A nanobody against the dehydratase FabZ

A phenylalanine projecting from a helix, beside a strand with backbone groups free to form hydrogen bonds, marked the site in this study. The target was a 3-hydroxyacyl-ACP dehydratase of the FabZ family from Enterobacterales, an enzyme of bacterial fatty acid synthesis. All structures and binding effects described here were computed, and only experiments could confirm them.

Target sequence: MIPHRAPFLLVDRVELLNLELRLIKSTRKVDADDPVFQGHFPGNPVYPGVLQQESMFQSALILMYFLLNKTAIPPLDEQVTNAVGTRVYDVFHLAVVRPGDEMTIRCVITEYDSLIVTAIVQITVSDKVVTIGKGEFCVI

Starting nanobody: QVQLVESGGGLVRTGGSLRLSCAASGSGVQILETKWYRQAPGLQREWIATILIGGQQKYASSVEGRFTGSRENEETVYLYLNNLEPEDTAVYYCEVFILRGFRSYWGQGTQVTVSS

Predicted structure:
Amino acid sequence: MIPHRAPFLLVDRVELLNLELRLIKSTRKVDADDPVFQGHFPGNPVYPGVLQQESMFQSALILMYFLLNKTAIPPLDEQVTNAVGTRVYDVFHLAVVRPGDEMTIRCVITEYDSLIVTAIVQITVSDKVVTIGKGEFCVI
Amino acid sequence: QVQLVESGGGLVRTGGSLRLSCAASGSGVQILETKWYRQAPGLQREWIATILIGGQQKYASSVEGRFTGSRENEETVYLYLNNLEPEDTAVYYCEVFILRGFRSYWGQGTQVTVSS
């Protein structure tokens, strides 16, 4: 479970979820009327990197939920997964994300055990890489 | 806010077929995973199928080869029940995991009755 059901999920759609490859592709449309642009920055609207990182984190959490909760046999009836994200520890913002852009978020989980999940994540806009990163989660 | 409607059950003879439907409604619905269960009178609920967005499918041995799940779209999924036998008589339930809200929802169940 993503622990932040309210107030905001920053992933709009899941386009691909492949548990054998440990891969998710998701999308997030940056609303051109998002109030964040009133303050970031007047006259030069730029989507904040921290919100990009949150979309990356949530995409990885969706993938991790299915990897951890859906490998059980037989399937479990009720599963609750709490995760405390350690923030990404290598992130590079390579280009600006602007109002109205659609982010495509790709995440591959490279390692996981019962406590720690490591992921590599990429964001593209119109097929150009705007952000790349590596992060980890602690499952509790 | 999400409402889930199951349909497609009914009475059918041995060897017959039915198509069960599970449809979710609500803003921004995207089903990531569907599980199908059934419960015959006096028995525990039995898992029978899982269909994941992206195409992975698993079936219980009791229905494998006879039942086939499919996705119509992001909001609607089907379970095709073929070569039905009296032992398949049960209330059938879908459980769908939906991205928005990041949780599962259950249908109310639909009765399938297979007569000899």

Residues were numbered sequentially along each chain, not by an antibody scheme. In the starting model, that phenylalanine, target F66, was surrounded by binder L32 and E33 from CDR1, L52 from CDR2 and F97 from CDR3. Binder Q30, I53 and L99 lay against the target strand that included R13 to L17, while binder F102 touched I62 and Y65 on the helix. Salt bridges joined binder E33 to target K70 and binder E74 to target R13. Each step altered the current lead, the best nanobody up to that point.

The first step was L52Y in CDR2, where the leucine had touched target L17, L19 and F66. The substitution was predicted to boost binding and was kept. The nanobody shifted, leaving the tyrosine against target L19 and bringing binder I53 into a backbone-to-backbone hydrogen bond with target L17. The benefit may have come from this closer pairing with the strand.

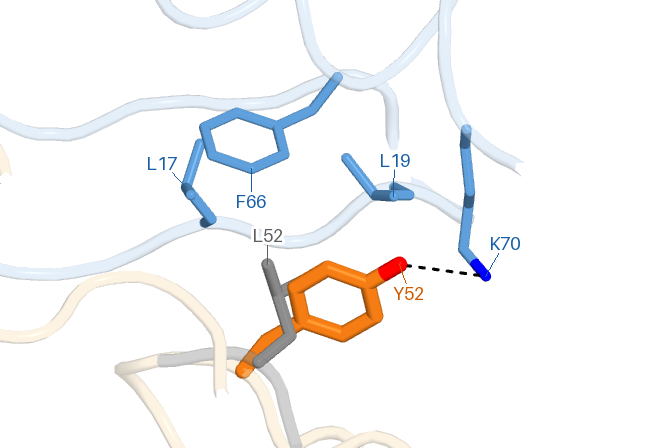
L52Y, with the old side chain in gray, the new one in orange, and target L17, L19, F66 and K70 in blue. Each close-up shows one of several predicted models, with close polar atoms joined by dashes; the text goes by what most predictions agree on, which may be fewer bonds.

Q30N shortened a CDR1 side chain that had rested on target R13 and V14 and hydrogen-bonded to the V14 backbone. The variant ranked higher and became the current lead. Asparagine preserved the bond and the R13 contact, while binder L32 and Y52 reached target L17 and binder I53 reached target E15. Making the same bond with a shorter amide probably let the loops settle closer.

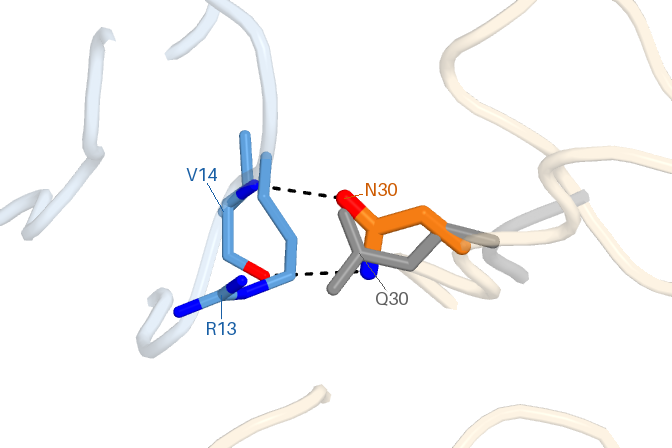
Q30N beside target R13 and V14.

L32I and E33K were made together in CDR1. The leucine had contacted target V14, L17 and F66, and the glutamate had lain against F66 while pairing with K70. The combination was expected to reduce affinity greatly, and no reliable bound arrangement emerged. A lysine facing target K70 could have been repelled, and isoleucine could have fitted poorly, but the two effects could not be separated.

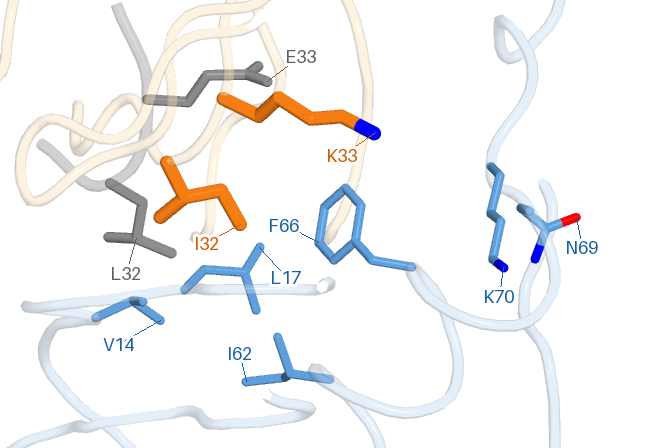
L32I and E33K among target V14, L17, I62, F66, N69 and K70.

T50Y placed an aromatic ring at a CDR2 position where threonine had made no consistent contact with the target. It ranked far lower. The tyrosine reached target P75 and binder K58 met target I73, but binder L32 lost target L17. The bulky ring may have favored peripheral contacts at the expense of the central fit.

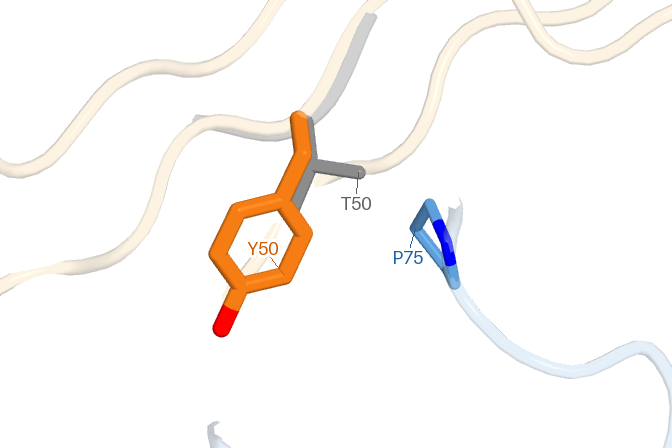
T50Y near target P75, with the old binder superimposed on the new pose.

In CDR2, I53E replaced an isoleucine that lay along target V14, E15, L16 and L17 and shared a backbone hydrogen bond with L17. The substitution was predicted to diminish binding. Glutamate kept that bond but packed only against V14 and E15, and binder L32 parted from target L17. A carboxylate was probably a poor neighbor for the target's leucines and its acidic E15.

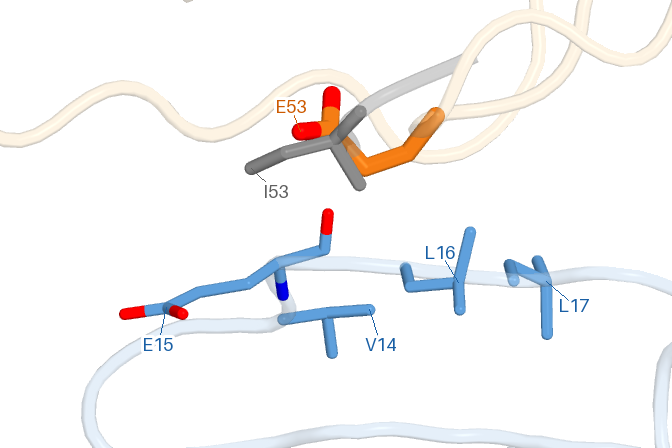
I53E along target V14, E15, L16 and L17.

T50L returned to the binder threonine that lacked a stable target partner. The ranking was essentially unchanged, and the current lead kept threonine. Leucine likewise formed no lasting contact, suggesting that this position had room for a moderate side chain that stayed clear of the target.

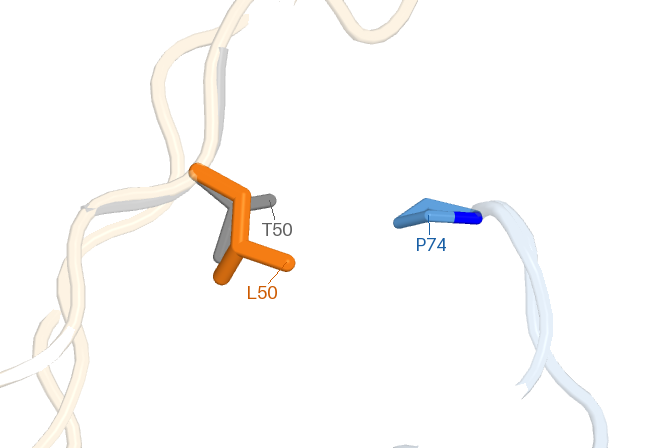
T50L near target P74, with the old binder overlaid on the new pose.

I53Y put a ring in place of the isoleucine covering target V14 through L17. The result was inferior by the score. The backbone bond survived, but packing on L16 and L17 did not, and binder L32 and Y52 also lost target L17. New contacts arose between binder K35 and W47 and the target stretch from I73 to P75. The ring apparently matched the strand less well than a compact, branched side chain.

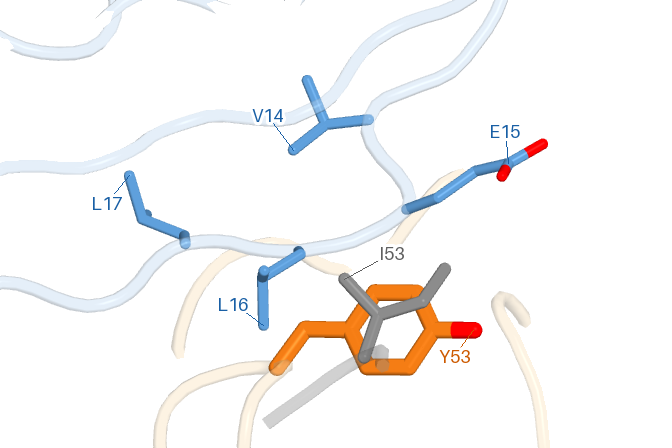
I53Y beside the target strand from V14 to L17.

The CDR3 substitution F97E exchanged the phenylalanine lying against target Y65 and F66 for an acid. A large loss of affinity was predicted, and the nanobody could not be placed with confidence. The likely cause was the removal of aromatic packing, compounded by the cost of burying a charge against the target's rings.

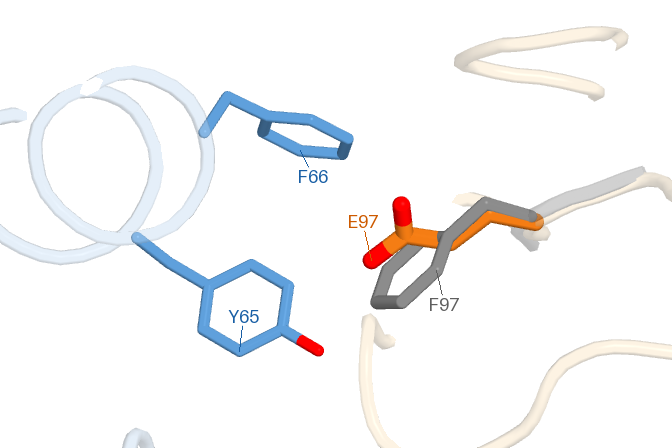
F97E with target Y65 and F66, the variant superimposed on the earlier design's pose.

E33W replaced the CDR1 glutamate that touched target F66 and formed a salt bridge with K70. This variant ranked lower. Tryptophan still met F66 and extended to target P74, but the bridge was gone, as was the contact of binder L32 with target L17. The added nonpolar surface seemingly did not repay the lost charge pairing.

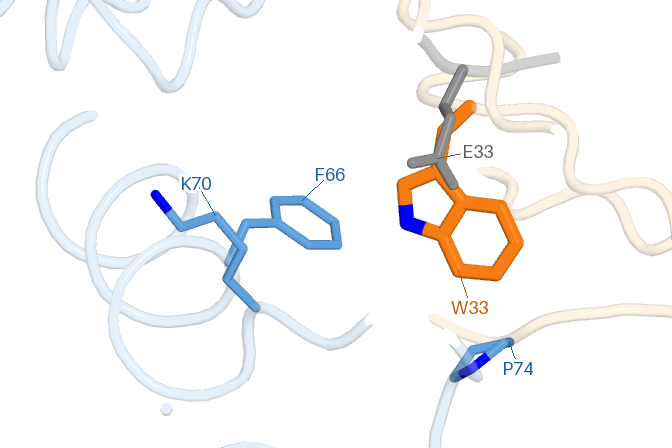
E33W with target F66, K70 and P74.

With F97L, the binder ring against target Y65 and F66 became a smaller aliphatic group. The design was far inferior by the score. Leucine touched both residues, yet the nanobody moved: its K35 and W47 gained contacts along target I73 to P75, its L32 and Y52 lost L17, and its I53 lost E15. Hydrophobicity alone appeared insufficient, and the size and flat shape of phenylalanine may have set the position of the whole binder.

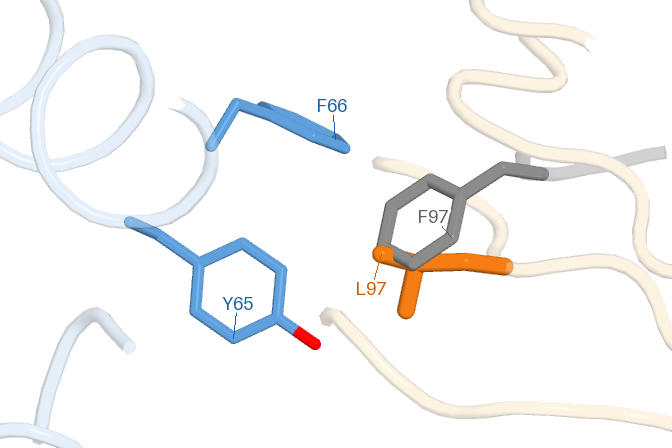
F97L against target Y65 and F66.

E33V put a small, branched residue where glutamate had engaged target F66 and K70. It was expected to reduce affinity sharply. Valine retained F66 without the salt bridge, binder L32 lost target L17, and binder F102 picked up target P3. As with tryptophan, the missing charge was a plausible cause, and valine had less surface to offer in return.

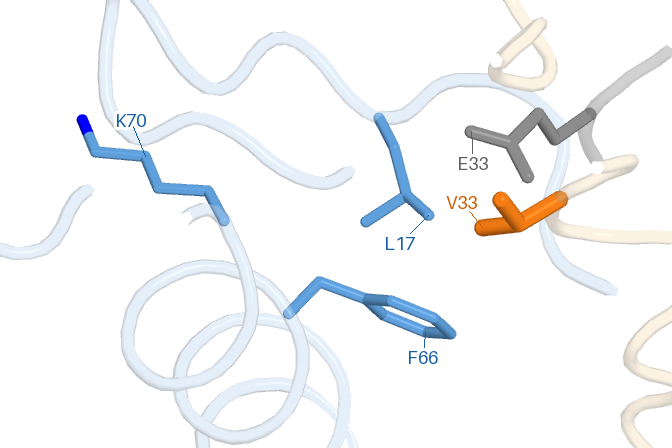
E33V near target L17, F66 and K70.

The next step combined N30Y in CDR1 with G54K in CDR2. The asparagine had touched target R13 and bonded to the V14 backbone, whereas the glycine had only grazed E15 and L16. The pair ranked far lower. The nanobody adopted a different pose, with the tyrosine on target I120 and the lysine against the like-charged target R22. Loss of the hydrogen bond or crowding at the former glycine might have displaced it, but neither substitution was tested alone.

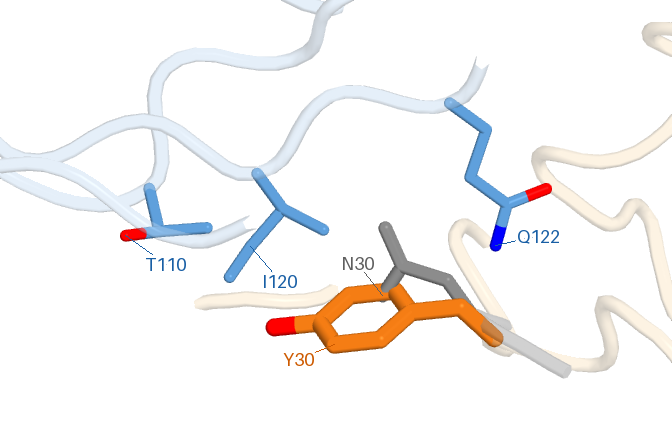
N30Y with target T110, I120 and Q122, the old binder overlaid on the new pose.

I53L moved the branch point of the side chain that spanned target V14 to L17. The change was predicted to diminish binding. Leucine lost the E15 contact and the backbone bond to L17. Binder L32 and Y52 also left target L17, while binder K35 and W47 gained contacts around target P74 and P75. Since glutamate and tyrosine had also ranked lower, branching at the beta carbon, which favors an extended backbone, probably mattered here.

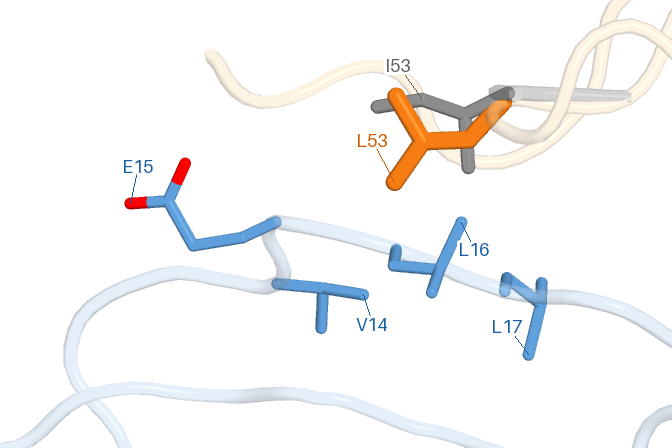
I53L along target V14 to L17, with the old binder superimposed on the new pose.

N30V removed the CDR1 amide that lay on target R13 and bonded to the backbone of V14. Predicted binding fell steeply, and the model yielded no dependable pose. Valine's side chain could form no hydrogen bond, which suggested that the bond made by both glutamine and asparagine helped to anchor the loop.

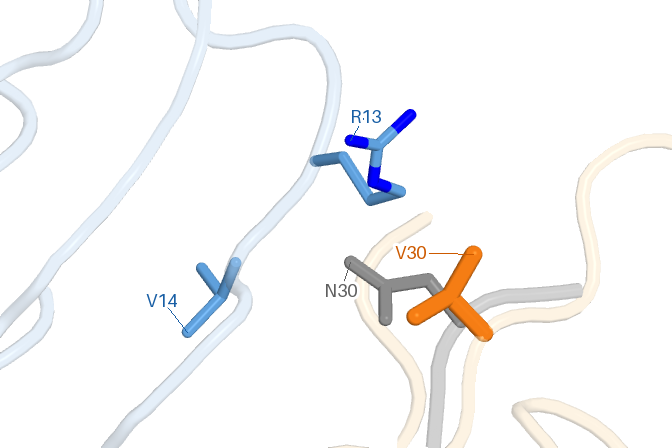
N30V beside target R13 and V14, the variant placed on the earlier design's pose.

I53V and K58E were introduced together in CDR2. The isoleucine had covered target V14 to L17, and the lysine had lacked a regular partner. The pair was expected to enhance affinity, and both substitutions entered the current lead. Valine, also beta-branched, preserved the strand contacts and the backbone bond, while the glutamate formed a salt bridge with target K70. That bridge was a plausible source of the gain, although neither substitution was isolated.

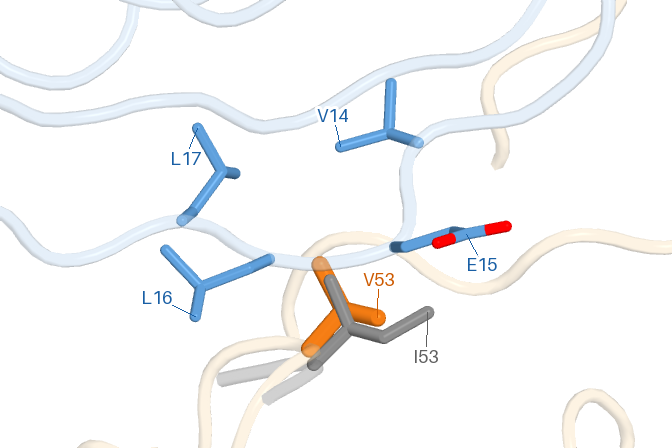
I53V against target V14, E15, L16 and L17.

N30Y and L32F brought aromatic rings into CDR1, where asparagine had engaged target R13 and the V14 backbone, and leucine had touched V14 and F66. This design ranked far below the current lead, with no trustworthy placement on the target. The rings may have crowded the space between strand and helix while the amide bond was lost, but their separate effects remained unknown.

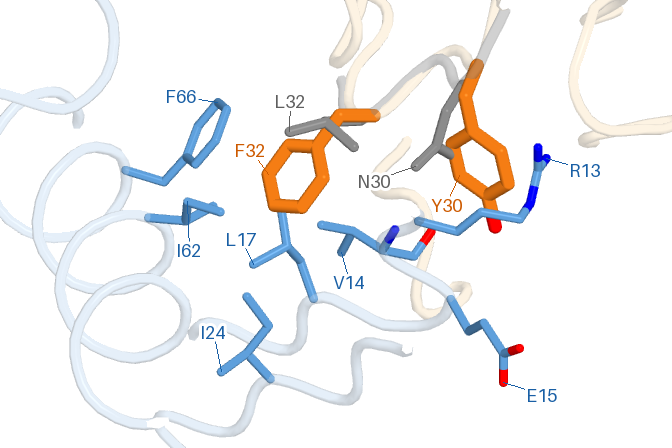
N30Y and L32F amid target residues including R13, V14, L17, I62 and F66.

Y52N exchanged the CDR2 tyrosine resting on target L19 for a small amide. It was inferior by the score. Asparagine bonded to the backbone of target L17, while binder V53 lost its own bond there and binder E74 lost its packing on target R13. Binder Q56 gained a hydrogen bond to target N18, and binder F102 touched target M1. The amide may have competed with the backbone pairing while leaving L19 less covered.

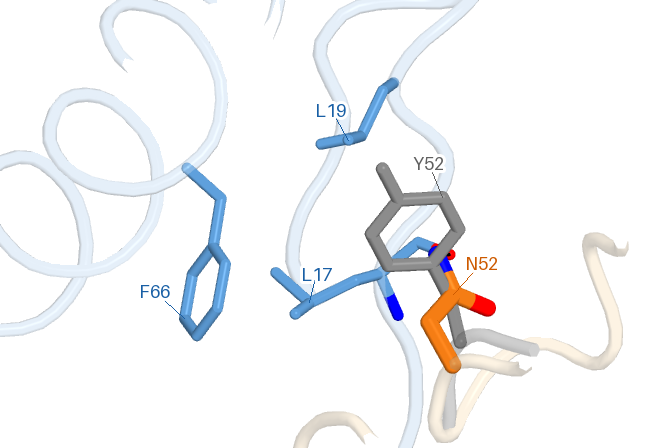
Y52N with target L17, L19 and F66.

L99F enlarged a CDR3 leucine that touched target R13 and V14. Predicted binding stayed about level, so leucine was retained. Phenylalanine spread across target L9, V11, D12, R13, V14 and I62, and binder Q56 met target E20, but binder E74 came close to the like-charged target E15. Repulsion may have offset the extra packing, though the contacts did not settle the matter.

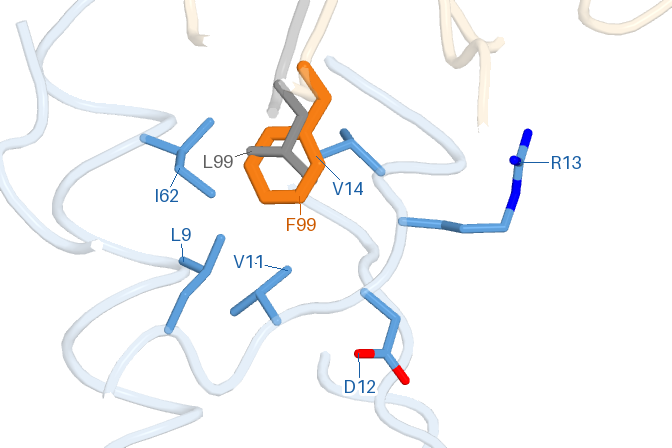
L99F among target L9, V11, D12, R13, V14 and I62.

The best design overall carried Q30N, L52Y, I53V and K58E. It ranked far higher than the starting nanobody, and its interface was predicted with confidence.

Final nanobody: QVQLVESGGGLVRTGGSLRLSCAASGSGVNILETKWYRQAPGLQREWIATIYVGGQQEYASSVEGRFTGSRENEETVYLYLNNLEPEDTAVYYCEVFILRGFRSYWGQGTQVTVSS

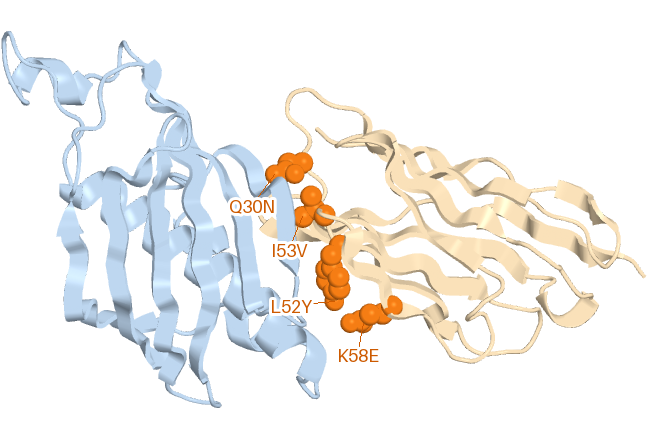
The whole final complex, with the target in pale blue, the binder in pale orange and the side chains that differ from the start as orange spheres.

The predictions favored a binder that gripped the target's helix and strand together. On the helix, they called for phenylalanine at binder position 97 against target Y65 and F66, flanked by binder L32 and F102. They also favored acidic residues near target K70: glutamate was preferred at binder position 33, although E58 held the salt bridge in the final model. Along the strand, they preferred a short amide at position 30 to bond with the target V14 backbone, a beta-branched hydrophobic residue at 53 to pair with target L17, and tyrosine at 52 against target L19. Position 99 accepted either leucine or phenylalanine.

The predictions disfavored removing the amide at binder position 30, the acid at 33 or the ring at 97, as well as a small amide at 52, a bulky ring at 50, and charge, bulk or a displaced branch at 53. Added contacts with target I73 to P75 repeatedly came with lost packing on target L17 and a lower rank, so a close fit around F66 and the strand appeared to count for more than a wider footprint.